Mutational analysis of a nanobody designed against (R)-mandelonitrile lyase

Target, (R)-mandelonitrile lyase: MWASNGDINASGGLVTFEPGARSAWHTHPYGQYLMVTSGVGLIQEWGKPIREIHPGDVVWCPPDVKHWHGASPATAMTHLAVTGTVDGKNAEWLEKVTDDQYNDR

Starting nanobody, numbered sequentially along its chain: QVQLQESGGGLVQPGGSLRLSCAASGFPISSSAMSWVRQAPGEGREWVSDITSIRGATFYADSVKGRFTIARDNVKNTLYLLMDSLKSDDTAVYYCARIPPLDGNENEDPKVHWGQGTQVTVSS

A model of the two together, with the target as the first chain:
Amino acid sequence: MWASNGDINASGGLVTFEPGARSAWHTHPYGQYLMVTSGVGLIQEWGKPIREIHPGDVVWCPPDVKHWHGASPATAMTHLAVTGTVDGKNAEWLEKVTDDQYNDR
Amino acid sequence: QVQLQESGGGLVQPGGSLRLSCAASGFPISSSAMSWVRQAPGEGREWVSDITSIRGATFYADSVKGRFTIARDNVKNTLYLLMDSLKSDDTAVYYCARIPPLDGNENEDPKVHWGQGTQVTVSS
Repeated sequence: MWASNGDINASGGLVTFEPGARSAWHTHPYGQYLMVTSGVGLIQEWGKPIREIHPGDVVWCPPDVKHWHGASPATAMTHLAVTGTVDGKNAEWLEKVTDDQYNDR
Repeated sequence: QVQLQESGGGLVQPGGSLRLSCAASGFPISSSAMSWVRQAPGEGREWVSDITSIRGATFYADSVKGRFTIARDNVKNTLYLLMDSLKSDDTAVYYCARIPPLDGNENEDPKVHWGQGTQVTVSS
């Protein structure tokens, strides 16, 4: 995990979701790359269907796109996140993802 | 202390328009994501719209997209919901909500601050 600095405006982190766990809906005002390292992940952009993500996949989350990500119901999922970060800010968290939204696959 | 006070609800005919206001105090509305959420009789709360603080991006539930507009006035510290082409299904109590920044704990639910709500009734 690393913080942004004056030359690289990105932070990094390794994130693990337990089976069935997921983030709230959110945006990354400066964008984010995800790289799945293990397990089966789920990701959904607002207005689009949920899709699976697998180890080795690299996903671009553009600025101002409302989305969530997490683990499938059956497995944990780990990913590296490389997130655009300016003045220590890299995300805007919104409402909770409901069980109905998570299960709409 | 954070307070949110909604106003502007009322009785309106189908196809009509309303403008809801949410006066905020205790924080600048420019500092937090803000949302409108509604609750129809006998139902749970349904998210309607968000506006983000950093970039001002807006998002809408499919049921209201193209008909509703979220906006904020940072000078008046007031959030708005402009509702056009109202339908009977839009009948609900409408709540203004503040979603404060999280400390980076993705597994915790956001601590939402709610207003008291304003009744919107679309009568056929």

All structures and binding outcomes described here were computed predictions, and none was measured experimentally.

1. The first design introduced Phe59Trp in the nanobody's CDR2, where phenylalanine had rested against target Thr27, Asp64, Val65, Lys66 and Leu94. Predicted binding improved, making this the current lead. Tryptophan exchanged the Val65 contact for one with target Trp46, although binder Tyr60 lost its backbone hydrogen bond to that residue. The larger ring probably covered this patch better.

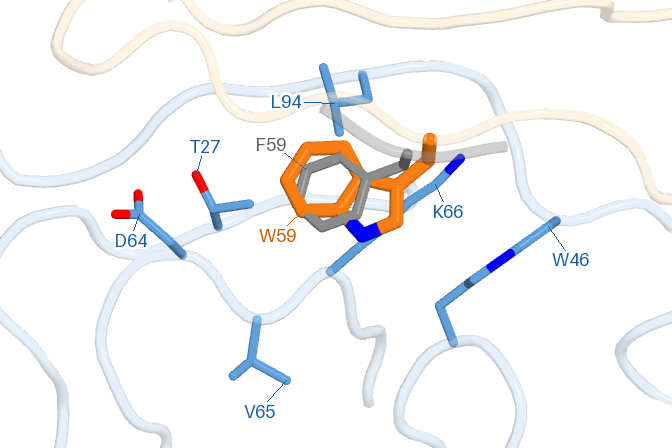
Phe59Trp, with the old side chain in gray, the new in orange, and target residues including Thr27, Trp46 and Lys66 in blue. The close-ups each come from a single predicted structure, whose polar contacts are dashed; a bond that most other predictions lack is treated as absent in the text.

2. Ser53Leu and Trp59Gln replaced a CDR2 serine hydrogen-bonded to target Glu92 and the tryptophan beside target Trp46. Predicted binding was greatly reduced. No reliable complex emerged, so the loss of the hydroxyl, the ring or both may have been responsible.

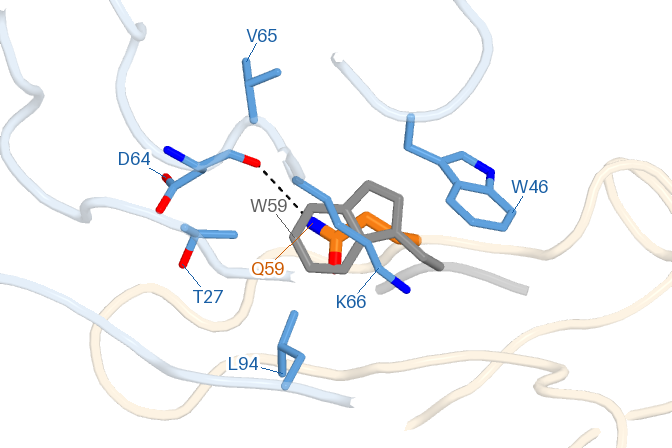
Trp59Gln with target Thr27, Trp46 and Lys66.

3. Ile54Pro altered a CDR2 residue that touched target Pro29, Lys89 and Glu92 and hydrogen-bonded to Glu92 through its backbone. A large reduction in predicted binding followed. Only the Pro29 contact survived at this position, plausibly because proline restricts the backbone and has no amide hydrogen to donate.

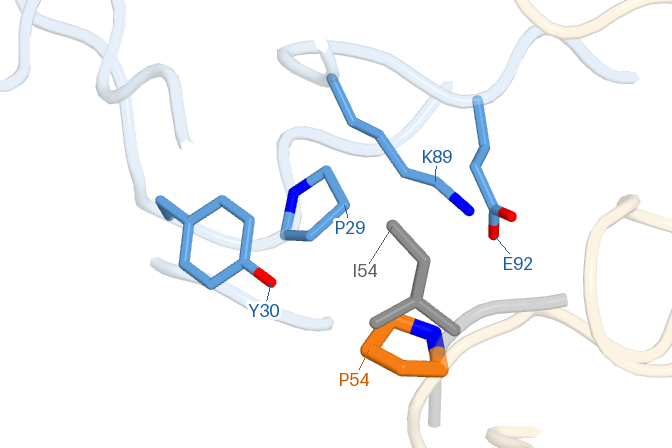
Ile54Pro with target Pro29, Lys89 and Glu92.

4. Ser53Lys and Ile54Val together changed both neighbours that hydrogen-bonded to target Glu92. Predicted binding was sharply reduced. Their backbone bonds persisted, but the serine's side-chain bond disappeared and valine did not reach target Lys89. Either loss could have contributed.

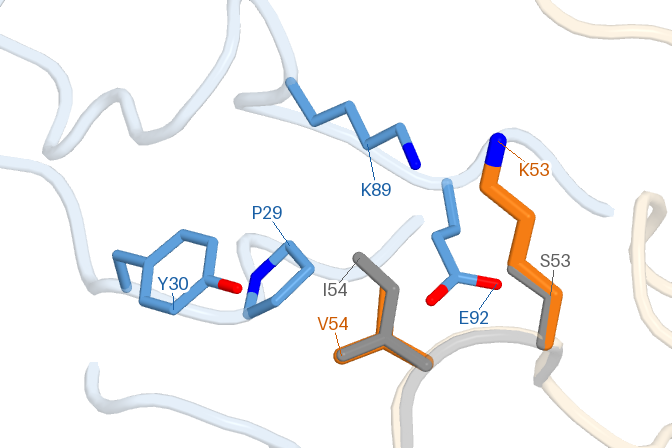
Ser53Lys and Ile54Val with target Pro29, Lys89 and Glu92.

5. Ser53Asn alone replaced the serine that held target Glu92 through both backbone and side chain. This reduced predicted binding. Asparagine kept only the backbone bond, suggesting that the short hydroxyl met the carboxylate in a geometry the longer amide could not match.

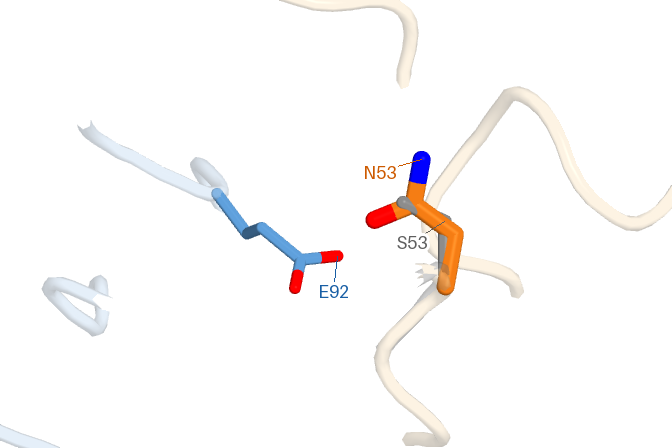
Ser53Asn with target Glu92.

6. Ile54Arg and Trp59Asp placed charges where the binder had contacted target Pro29 and Lys89, and Trp46 and Asp64, respectively. Predicted binding was greatly reduced, and the nanobody could not be placed with confidence. Each new charge may have been repelled by a like charge on the target.

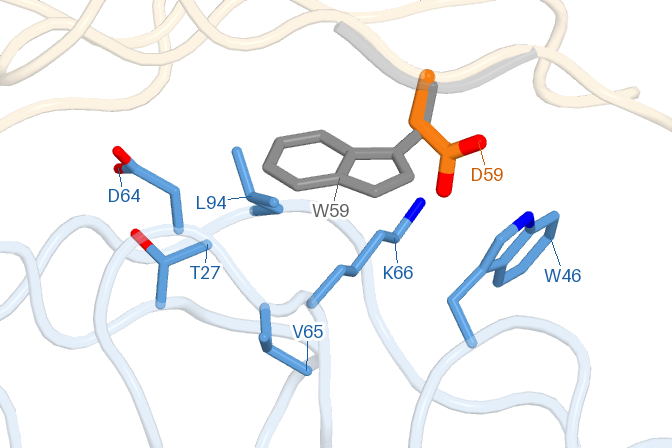
Trp59Asp, overlaid on the earlier design's pose, with target Trp46, Asp64 and Lys66.

7. Arg55His removed a CDR2 arginine that formed a salt bridge with target Asp64 and a hydrogen bond to the backbone of target Pro29. Predicted binding was essentially unchanged, and the current lead was retained. Histidine touched both residues and hydrogen-bonded to Asp64, apparently an adequate substitute for the charge pair.

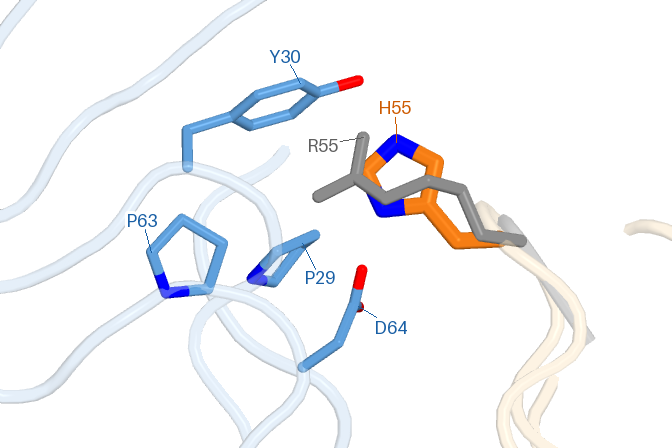
Arg55His with target Pro29 and Asp64.

8. Asp50Val was combined with Ile54Lys. In CDR2, Asp50 had formed a salt bridge with target Lys66 and touched Leu94, while the isoleucine lay against target Lys89. Predicted binding was much reduced, with no dependable binding pose. Losing the salt bridge and placing a positive charge near Lys89 were both possible causes.

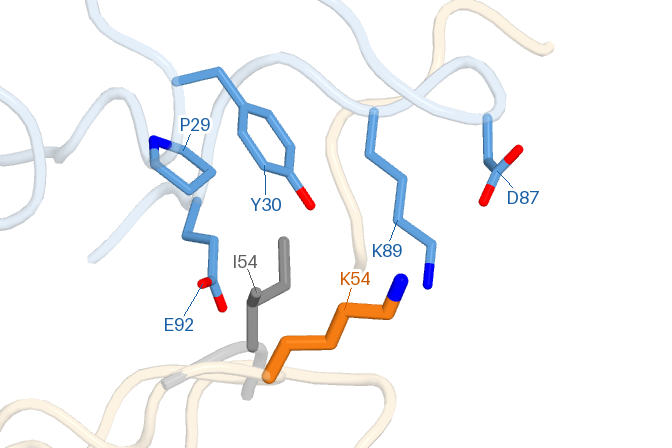
Ile54Lys, overlaid on the earlier design's pose, with target Pro29, Lys89 and Glu92.

9. Trp59Phe reverted the ring beside target Trp46, while Leu102Ser replaced a CDR3 leucine resting on target Trp93. The pair reduced predicted binding. Serine still touched Trp93, but phenylalanine lacked the contacts with target Trp46 and Asp64. Given the first design, the reversion probably contributed; the serine's effect was unresolved.

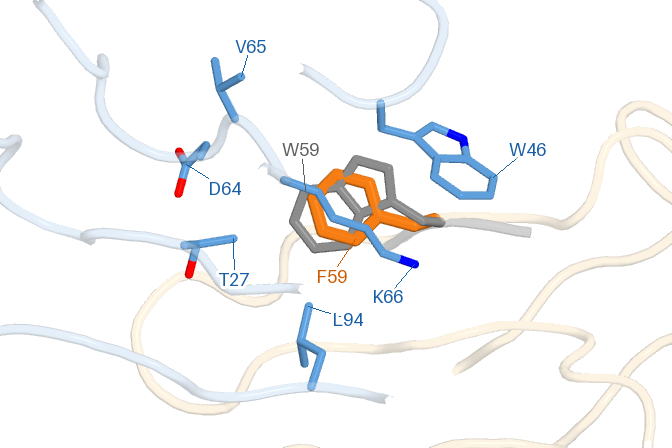
Trp59Phe with target Trp46, Asp64 and Lys66.

10. Ala57Asp in CDR2 and Leu102Met in CDR3 changed residues touching target Asp64 and Trp93, respectively. With predicted binding about the same, neither was kept. Methionine preserved the Trp93 contact, whereas aspartate only grazed Asp64, which perhaps limited repulsion between the two acids.

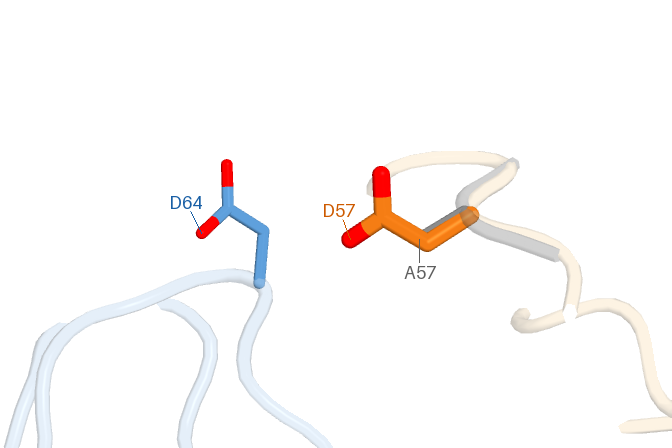
Ala57Asp with target Asp64.

11. Asp50His and Asn107Val replaced the salt-bridge partner of target Lys66 and a CDR3 asparagine that touched target Phe17 and hydrogen-bonded to the Thr16 backbone. Predicted binding was reduced. Histidine hydrogen-bonded to target Lys66 and Glu95, while the binder's framework Trp47 lost its bond to Glu95, and valine kept only the Phe17 contact. The new bonds may not have compensated for these losses.

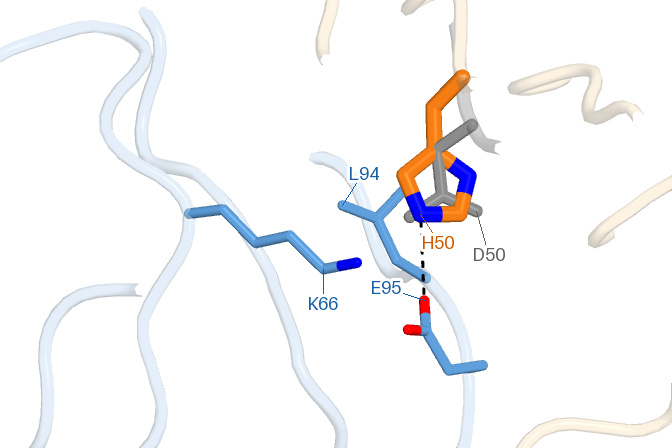
Asp50His with target Lys66, Leu94 and Glu95.

12. Asn107Met changed only the asparagine beside target Thr16 and Phe17. It left predicted binding effectively unchanged and was not adopted. Methionine stayed against Phe17 without bonding to Thr16, so that bond seemed dispensable, hinting that Asp50His had been the costlier mutation in the preceding design.

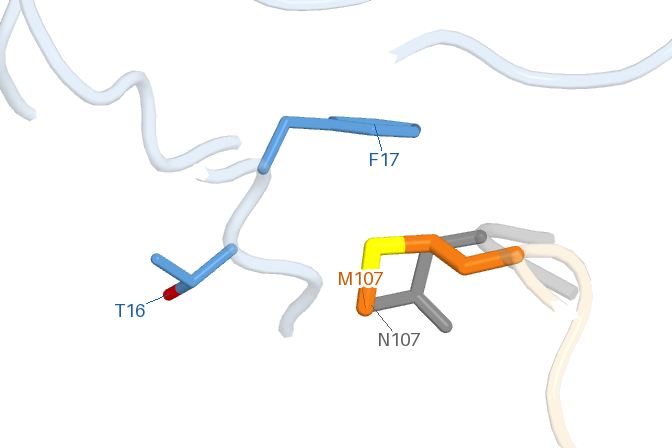
Asn107Met with target Thr16 and Phe17.

13. Ala57Val enlarged the small side chain lying against target Asp64. Predicted binding improved, and this design became the current lead. Valine touched the same residue and gained no new partner, so the contacts did not explain the result, though a snugger fit was possible.

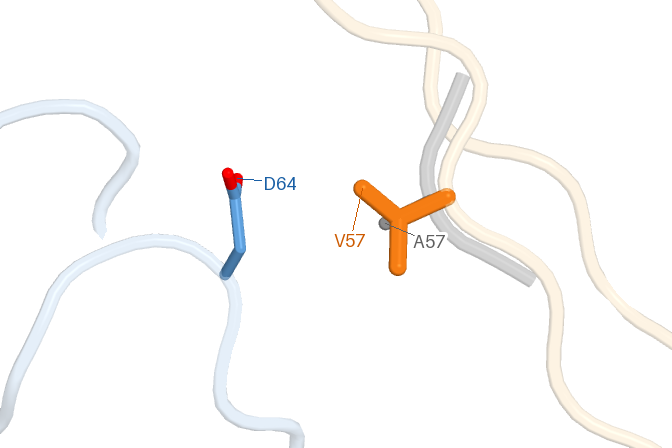
Ala57Val with target Asp64.

14. Asp50Ala and Ile54His replaced the acid paired with target Lys66 and the isoleucine against target Pro29, Lys89 and Glu92. The reduction in predicted binding was large. Alanine made no salt bridge, and histidine, despite a new hydrogen bond to target Tyr30, no longer packed against Lys89 or Glu92. Both changes could have mattered.

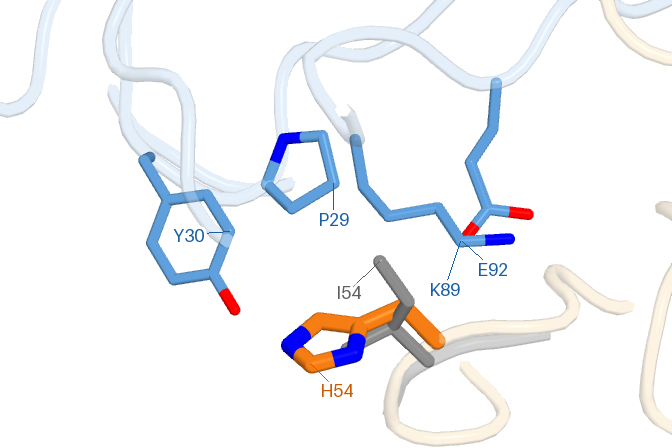
Ile54His with target Pro29, Tyr30, Lys89 and Glu92.

15. Trp59Asp, on its own, removed the ring spanning target Thr27, Trp46, Asp64, Lys66 and Leu94. Predicted binding was severely reduced, and the model gave no trustworthy arrangement of the complex. A short acid probably could not cover this surface and may have repelled Asp64.

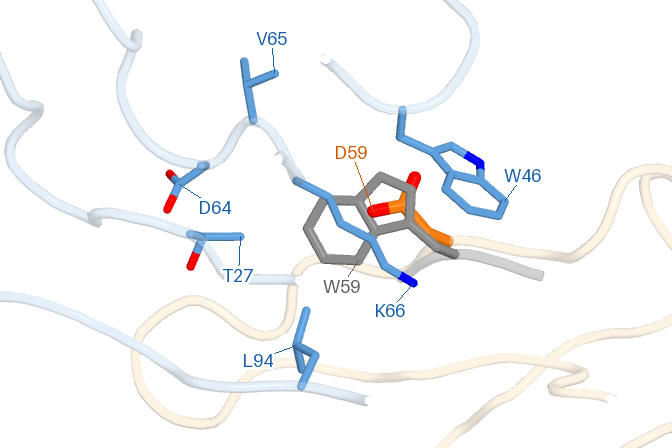
Trp59Asp with target Thr27, Trp46 and Asp64.

16. Ala33Pro in CDR1 accompanied Ile99Tyr in CDR3. Alanine had scarcely reached target Glu92, Trp93 and Leu94, while isoleucine touched the latter two. Predicted binding improved, and both mutations entered the current lead. Proline sat against Glu92 and Leu94, and tyrosine added target Glu95 to the isoleucine's contacts, although binder Trp59 lost touch with Leu94. Fuller coverage of this target strand was the likely benefit, but neither mutation could be credited separately.

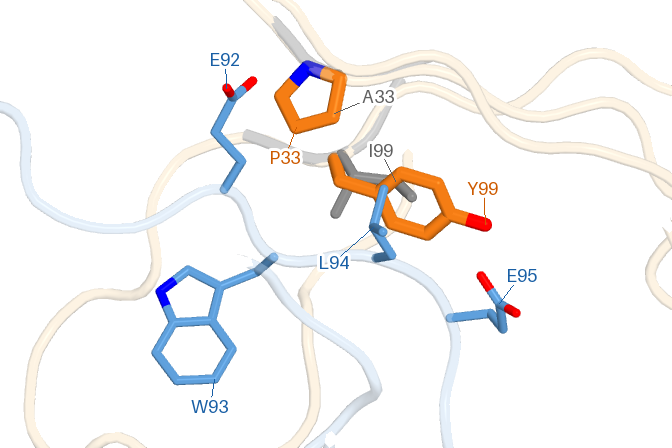
Ala33Pro and Ile99Tyr with target Glu92, Trp93, Leu94 and Glu95.

17. Asp50Glu and Thr52Ser altered the partner of target Lys66 and a CDR2 threonine lying against target Glu92. Together they reduced predicted binding. Glutamate kept the salt bridge, but serine hardly met Glu92, binder Ser53 lost its side-chain bond to Glu92, and binder Tyr99 parted from target Trp93. Even conservative changes of size apparently disturbed the fit along this strand.

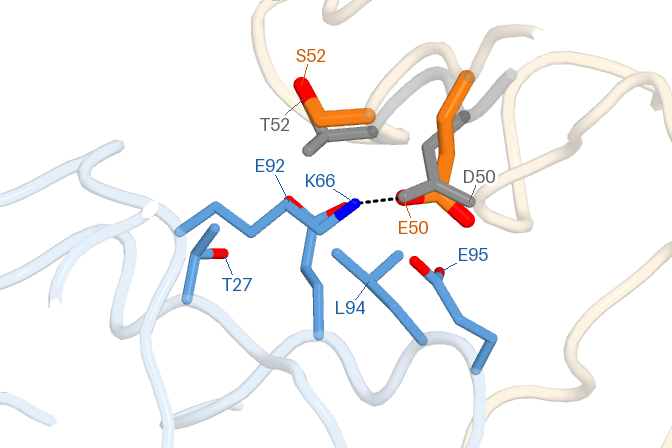
Asp50Glu and Thr52Ser with target Lys66, Glu92 and Leu94.

Design 16 was the best overall. It carried Ala33Pro, Ala57Val, Phe59Trp and Ile99Tyr, and its predicted binding was greatly improved over that of the starting nanobody, with a confidently modelled interface.

Final nanobody: QVQLQESGGGLVQPGGSLRLSCAASGFPISSSPMSWVRQAPGEGREWVSDITSIRGVTWYADSVKGRFTIARDNVKNTLYLLMDSLKSDDTAVYYCARYPPLDGNENEDPKVHWGQGTQVTVSS

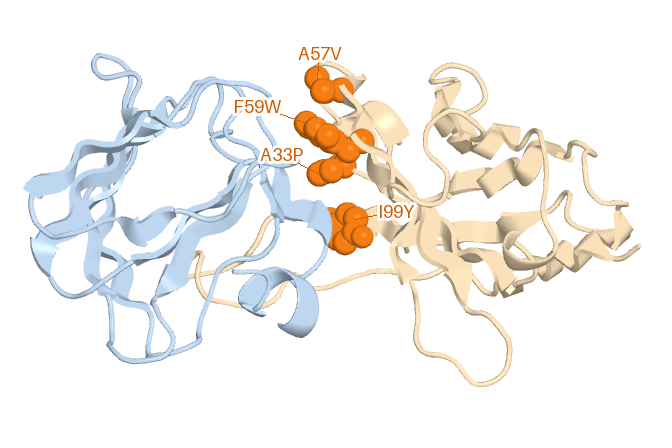
The final complex, with the target in pale blue, the binder in pale orange and side chains differing from the start as orange spheres.

The predictions favored a binder that closely covered the target strand from Glu92 to Glu95. Binder Thr52, Ser53 and Ile54 gripped Glu92, with a small hydroxyl preferred at position 53 and isoleucine at 54, while Pro33 and Tyr99 jointly extended the packing along the strand. Around target Asp64 and Lys66, the preferred binder residues were aspartate at 50 for the salt bridge, a compact hydrophobic valine at 57 and a large aromatic tryptophan at 59. Binder Trp47 against target Glu95, and binder Asp109 paired with target Lys96, also belonged to the interface but were never varied.

Binder positions 55, 102 and 107 appeared more permissive, accepting histidine at the first and methionine at the others. The predictions argued against proline at 54, asparagine at 53 and a short acid at 59. Every other design that replaced Asp50 or Ile54 also had reduced predicted binding, although each carried two mutations, which left their individual costs uncertain.